# Engineering a nanobody against a folate-pathway pyrophosphokinase

The target was 2-amino-4-hydroxy-6-hydroxymethyldihydropteridine pyrophosphokinase from Idiomarinaceae, an enzyme of folate biosynthesis. The site lay on helices and neighbouring loops that presented a mixture of nonpolar, polar and charged side chains.

Target sequence: MRYLCSLGSNLQAAFNIERAQQALAQLPGQLYTSAVIKTKPVAIDTDNDFLNALFIIDTPLNATQLKQYFNAIEIAQGRDRDDPRCSEKDRPIDIDILSDDIHDNRQVPDYLQALYQDFYAAIKTQLGASCA

Starting nanobody (VHH), 123 residues: QVQLVESGGGLVQAGGSLRLSCAASGSIIFIFEAGWYRQAPGKERELVAAINFADRINYADSVKGRFTISRDNAKNTVYLQMNSLKPEDTAVYYCNFDGLSRSDGDYDVGEYWGKGTPVTVSS

Computed backbone of the complex, before any changes:
Amino acid sequence: MRYLCSLGSNLQAAFNIERAQQALAQLPGQLYTSAVIKTKPVAIDTDNDFLNALFIIDTPLNATQLKQYFNAIEIAQGRDRDDPRCSEKDRPIDIDILSDDIHDNRQVPDYLQALYQDFYAAIKTQLGASCA
Amino acid sequence: QVQLVESGGGLVQAGGSLRLSCAASGSIIFIFEAGWYRQAPGKERELVAAINFADRINYADSVKGRFTISRDNAKNTVYLQMNSLKPEDTAVYYCNFDGLSRSDGDYDVGEYWGKGTPVTVSS
């Protein structure tokens, strides 16, 4: 199955994005990654800018297994789920499944819409452009 | 089937050293975190040391400065160097891997535990 996913960090962001991408590359299947962009925080009280990327993973894993894989990466890179201030802290890495339909941008957050359009155009070329 | 094989335990005098090894065999694809836990008689299992794929290391306060965890990703192996051993380090030591594996065409994301290796530190 093909999943459209997001990847973000605002703590040692370039390092954490690279480490997460290395772990994502170990997933069975095919990984396609977008450019990494810089965005301003909206919902978090922090001075750190975010780095964000999109990716598509075509994998034999189901959504439950894939979410478990993402959660394990997040925990390993320092997400402390037991800290009651977790939502108020900088985020070493966040990885989310946005959609199981890579053609559907409605689940893509507004601040990633432009990135999605550029990424989708590039991927469409790589996937042989069979959109029928 | 992932199997964890521990080695290096035994009897040692206080102040001595031991080196534990834990190797994963079978169809492991990727290890998120590997580590060592211990359980003394009548006590709960506690974390001793863990290392993850991002090279973050956690030690229990009681072993900091005396124990060193390391890994060899090519061999899916984690090591625990235990120096300056004390009688209170006496326990069964278990290795733990959290990772992705494949068995009979099925994928599994989860934890794997060794059977444990006893360590006795005599005074």

All structures and outcomes described here were computational predictions, and none came from an assay. Residues are numbered sequentially along each chain, not by an antibody scheme. Each round made replacements in the binding loops (CDR1 to CDR3) of the best design so far, called the baseline.

## Round 1: Phe30→Val

Relative to the baseline, Phe30→Val greatly weakened the predicted association and was discarded. In CDR1, Phe30 had rested against target Ala23 and Gln26, whereas the variant could not be placed reliably on the target. Valine was probably too short to cover the same helical surface.

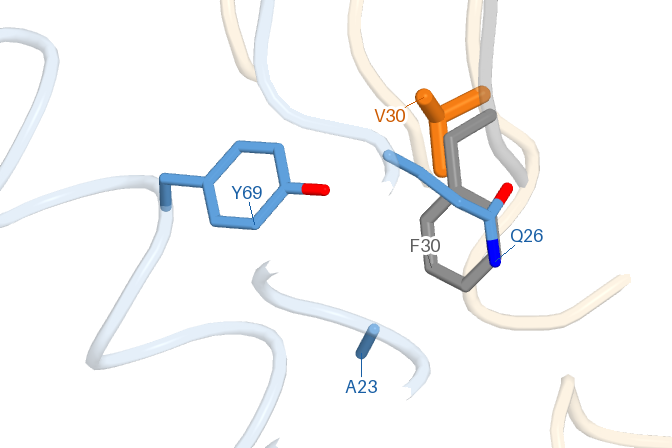
Phe30→Val is shown near target Ala23, Gln26 and Tyr69, with the old side chain gray, the new one orange and target residues blue. Only one of the repeated predictions is pictured each time, with dashes for its possible hydrogen bonds; the text follows the consensus of the predictions, so the two can differ.

## Round 2: Phe53→Asp/Arg56→Tyr/Leu100→Met/Tyr107→Val

The computed verdict on this variant was a severely impaired binder, and the baseline stood. In CDR2, Phe53 had contacted target Arg19, Ala23, Ile73, Ala76 and Gln77, while binder Arg56 had hydrogen-bonded to the Gln77 backbone. In CDR3, Leu100 had touched target Tyr69, and binder Tyr107 had covered target Pro28, Pro60 and Leu61. No trustworthy complex emerged. Losing aromatic packing in both loops was a plausible cause, but no single replacement could be blamed.

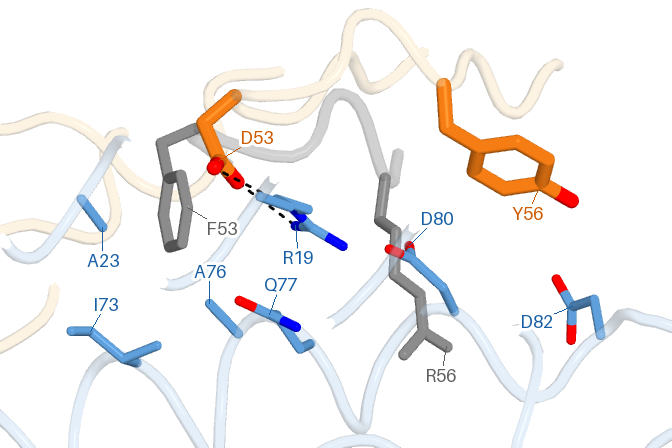
Phe53→Asp and Arg56→Tyr are shown with target residues including Arg19, Ala76, Gln77 and Asp80.

## Round 3: Phe53→Asp

On its own, Phe53→Asp in the binder weakened predicted binding and was rejected. Aspartate formed a salt bridge with target Arg19 but gave up the ring's packing. The nanobody shifted, its Asn52 losing hold of target Ala76 and its Asp55 losing a salt bridge to Arg19. Exchanging one ion pair for another apparently could not repay the lost nonpolar contact.

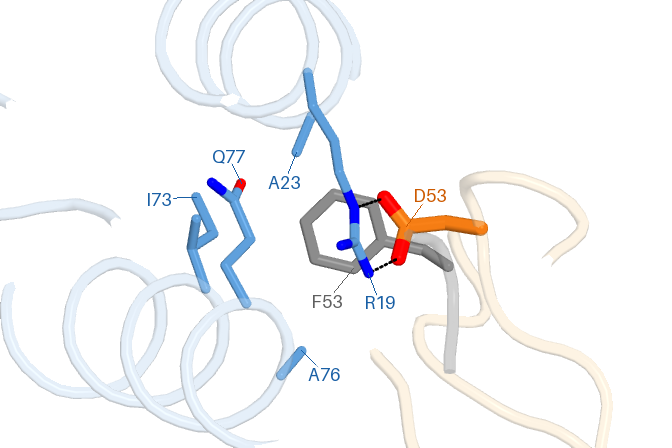
Phe53→Asp is shown among target Arg19, Ala23, Ile73, Ala76 and Gln77.

## Round 4: Ile31→Val

Compared with the baseline, Ile31→Val did not appreciably alter the predicted association and was not kept. Neither side chain at this CDR1 position touched the target consistently, which probably explained why removing a carbon mattered little.

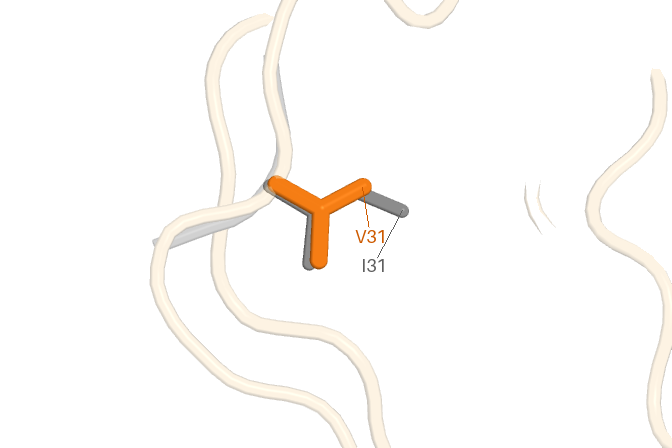
Ile31→Val is shown with no target residue close enough to draw.

## Round 5: Phe32→Val

For Phe32→Val, the prediction was an improved binder, which became the baseline. Valine preserved this CDR1 position's contacts with target Tyr69, Ala72 and Ile73. Binder Ala54 gained contact with target Arg19, and binder Val109 with target Gln65 and Tyr69. Meanwhile, binder Asn52 and Phe53 stopped packing against target Ala76, and binder Asp55 lost its salt bridge. The smaller side chain may have let the loops settle differently, although these exchanges did not clearly explain the gain.

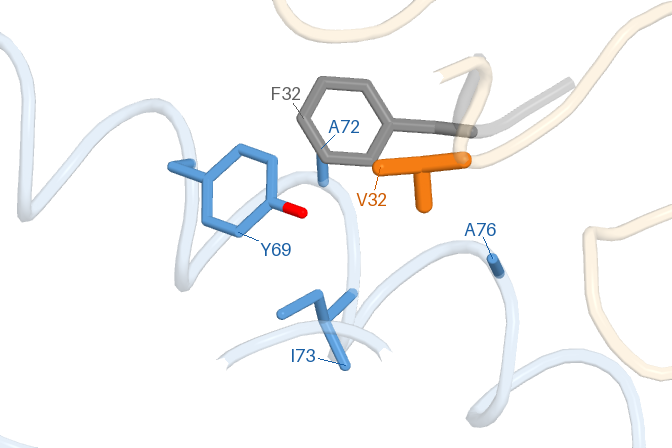
Phe32→Val is shown facing target Tyr69, Ala72, Ile73 and Ala76.

## Round 6: Glu33→Lys

Glu33→Lys in the binder's CDR1 weakened modelled binding and was dropped. Glutamate had touched target Ala76 and formed a salt bridge with target Arg79, whereas lysine found no lasting partner. Binder Val32 also lost target Ile73, although binder Phe53 regained Ala76. Reversing the charge near an arginine may have unsettled this particular baseline.

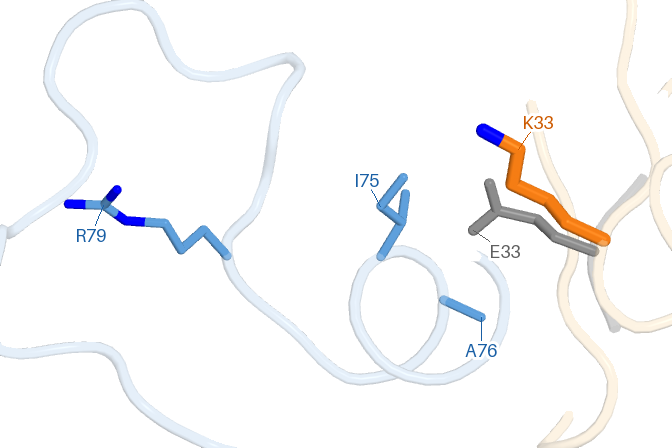
Glu33→Lys is shown beside target Ile75, Ala76 and Arg79.

## Round 7: Asn58→Asp

Against the baseline, Asn58→Asp left the predicted association about the same and was not adopted. In CDR2, Asn58 had leaned on target Arg79. Aspartate only grazed that residue, forming no salt bridge despite its complementary charge, while binder Phe53 recovered contact with target Ala76.

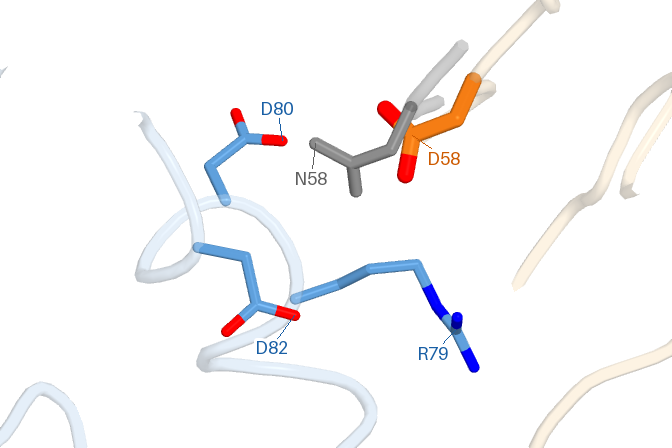
Asn58→Asp is shown near target Arg79, Asp80 and Asp82.

## Round 8: Phe30→Val/Asn52→Lys/Phe53→Tyr/Asn58→Arg

This variant was predicted to be a greatly impaired binder and was set aside. The replaced residues had reached from target Arg19, Ala23 and Gln26 across to Ala76, Gln77 and Arg79, and afterwards the nanobody's placement was uncertain. Phe30→Val had already been damaging alone, and new positive charges near the target's arginines may have added to the cost. The individual effects could not be separated.

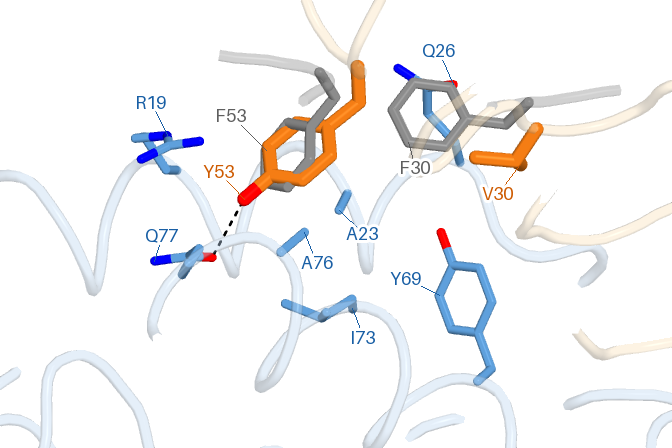
Phe53→Tyr and Phe30→Val are shown with target residues including Arg19, Ala23, Gln26 and Gln77.

## Round 9: Asn52→Arg

Asn52→Arg in the binder sharply weakened predicted binding, so asparagine stayed. This small CDR2 residue had hydrogen-bonded to the backbone of target Ala76. With arginine, no dependable binding arrangement was found. A long cationic side chain probably fitted poorly so close to the helix and to target Arg19 and Arg79.

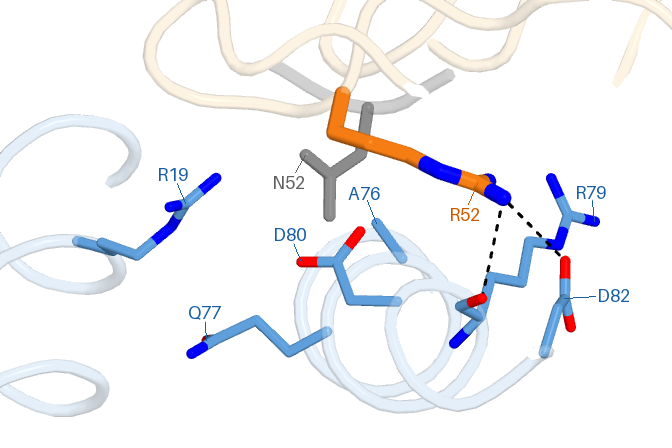
Asn52→Arg is shown with target residues including Arg19, Ala76, Gln77 and Arg79.

## Round 10: Val32→Phe/Phe53→Tyr/Asp98→Leu/Leu100→Phe

Relative to the baseline, these replacements together strengthened the predicted association, and all were carried forward. The restored Phe32 touched the same target residues as valine had. Binder Tyr53 lay against target Arg19, Ala23, Ala76 and Gln77, and hydrogen-bonded to Gln77 and the Arg19 backbone. Tyrosine can do both because it adds a hydroxyl to phenylalanine's ring.

In CDR3, Asp98 had merely brushed target Ala72, whereas leucine settled against Ala72 and Ile75. Binder Phe100 kept the contact with target Tyr69 and extended to Pro28 and Leu61, although binder Val109 lost target Gln65. Broader nonpolar coverage and the new hydrogen bonds plausibly contributed, but no replacement could be credited alone.

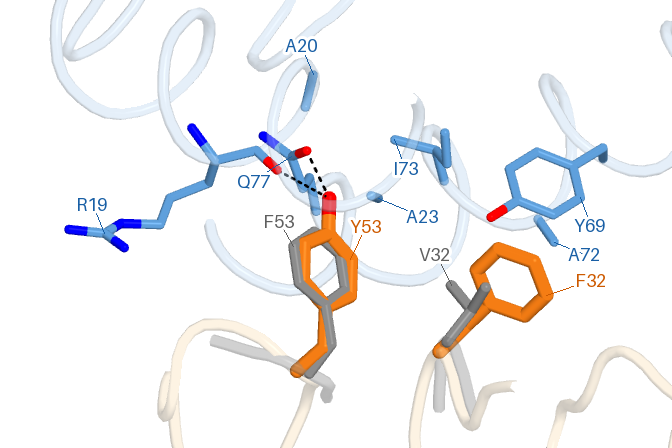
Phe53→Tyr and Val32→Phe are shown with target residues including Arg19, Tyr69, Ile73 and Gln77.

## Round 11: Tyr107→Leu

The computed verdict on Tyr107→Leu was a much poorer binder, and tyrosine was retained. Leucine kept this CDR3 position's backbone hydrogen bond to target Gln65 and its contact with Leu61, but no longer reached Pro28 or Pro60. Aromatic rings stack well against prolines, so hydrophobicity alone was apparently insufficient.

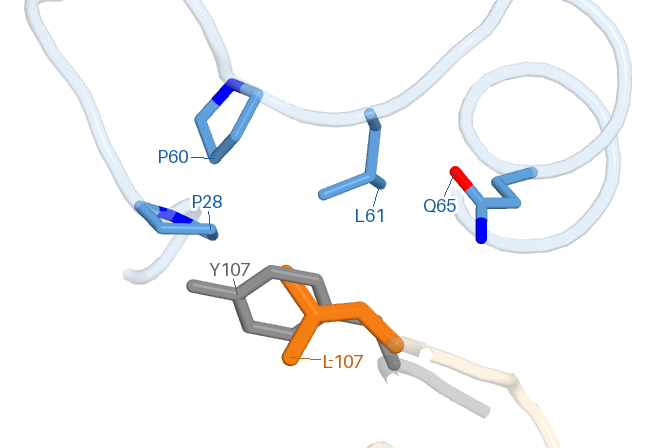
Tyr107→Leu is shown beside target Pro28, Pro60, Leu61 and Gln65.

## Round 12: Glu33→Lys

In this baseline, Glu33→Lys left predicted binding essentially as it was and was not kept. The salt bridge and packing with target Arg79 disappeared, but lysine now rested on target Ala76. That contact, or the replacements from round 10, may have offset the penalty seen in round 6.

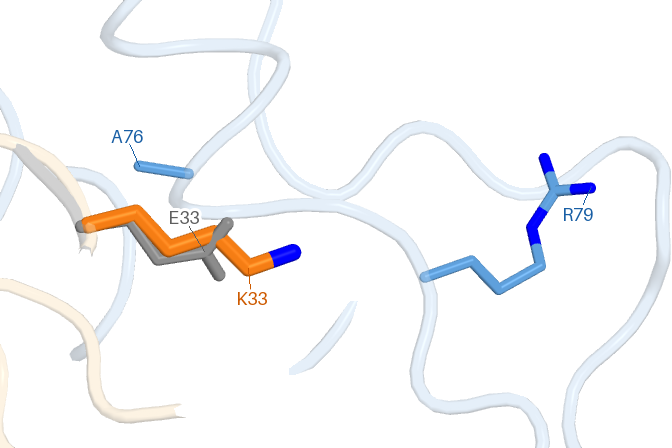
Glu33→Lys is shown near target Ala76 and Arg79.

## Round 13: Asn58→Asp

Relative to the baseline, Asn58→Asp again made little difference to the predicted association, and asparagine remained. Its faint contacts with target Arg79 and Asp82 vanished in the variant. Binder Glu33 also lost its packing and salt bridge with Arg79, and binder Arg56 stopped packing against target Asp80, suggesting that these interactions contributed little here.

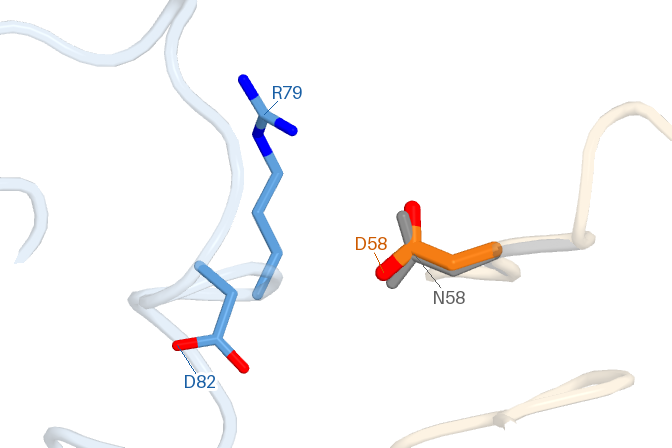
Asn58→Asp is shown near target Arg79 and Asp82.

## Round 14: Phe32→Pro

For Phe32→Pro, the prediction was a severely impaired binder, which was rejected. Phenylalanine had lain against target Tyr69, Ala72 and Ile73, but the proline variant yielded no convincing complex. Since valine had served well here, smaller size was an unlikely explanation. More probably, proline's constrained backbone and missing amide hydrogen distorted CDR1.

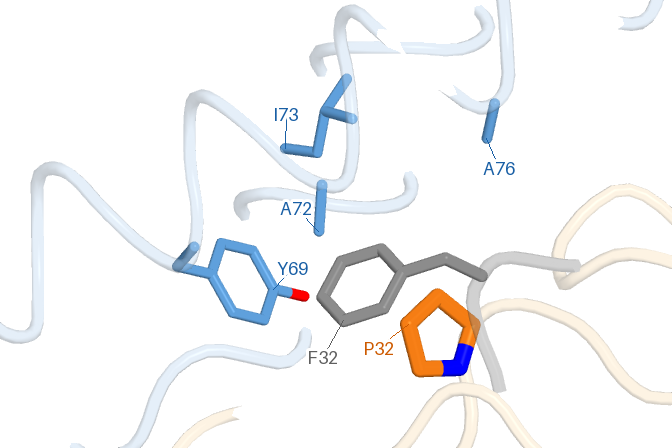
Phe32→Pro is shown facing target Tyr69, Ala72, Ile73 and Ala76.

## Round 15: Phe30→Tyr/Glu33→Phe/Phe100→His/Val109→Ser

These replacements in the binder greatly weakened predicted binding and were discarded. In CDR1, Phe30 had met target Ala23 and Gln26, and Glu33 had paired with target Arg79. In CDR3, Phe100 and Val109 had together covered target Pro28, Leu61, Gln68 and Tyr69. The variant could not be positioned with confidence. Making three nonpolar contact residues more polar may have been responsible, but the cause was not isolated.

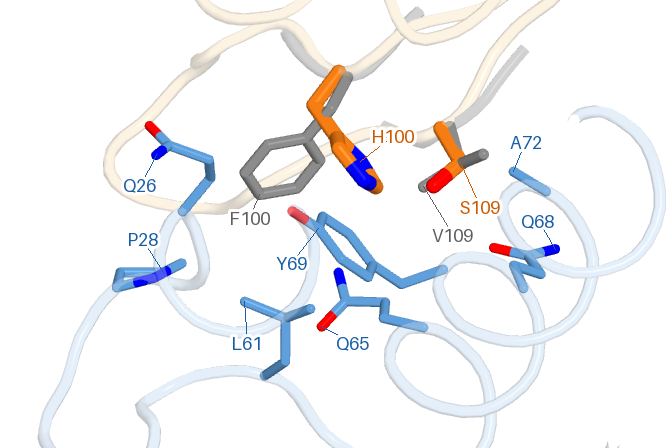
Phe100→His and Val109→Ser are shown near target Pro28, Leu61, Gln68 and Tyr69, with the variant laid onto the baseline's pose.

## The resulting design

The best design came from round 10 and was predicted to bind far better than the start. Because position 32 had returned to phenylalanine, its net replacements were Phe53→Tyr/Asp98→Leu/Leu100→Phe.

Final sequence: QVQLVESGGGLVQAGGSLRLSCAASGSIIFIFEAGWYRQAPGKERELVAAINYADRINYADSVKGRFTISRDNAKNTVYLQMNSLKPEDTAVYYCNFLGFSRSDGDYDVGEYWGKGTPVTVSS

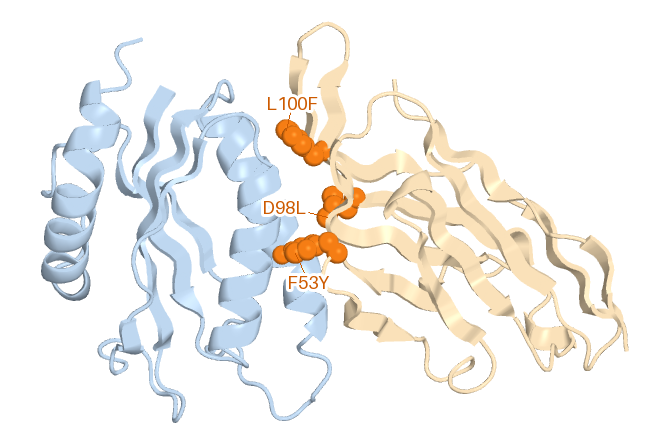
The final complex is shown with the target pale blue, the binder pale orange and side chains differing from the start as orange spheres.

## What the target wants from a binder

The predictions favored aromatic side chains at binder positions 30 and 53, against the target helices bearing Ala23 and Gln77, and at position 107, against target Pro28 and Pro60. Position 32 accepted either valine or phenylalanine opposite target Tyr69, Ala72 and Ile73, while position 52 suited a small, hydrogen-bonding asparagine. Binder Tyr53, Leu98 and Phe100 were favored as a group, with Val109 covering adjacent target surface.

Binder positions 31 and 58 tolerated conservative replacements, and the value of Glu33 depended on the surrounding design. The predictions argued against shrinking the rings at 30 or 107 to aliphatic side chains, and against placing aspartate at 53, arginine at 52 or proline at 32.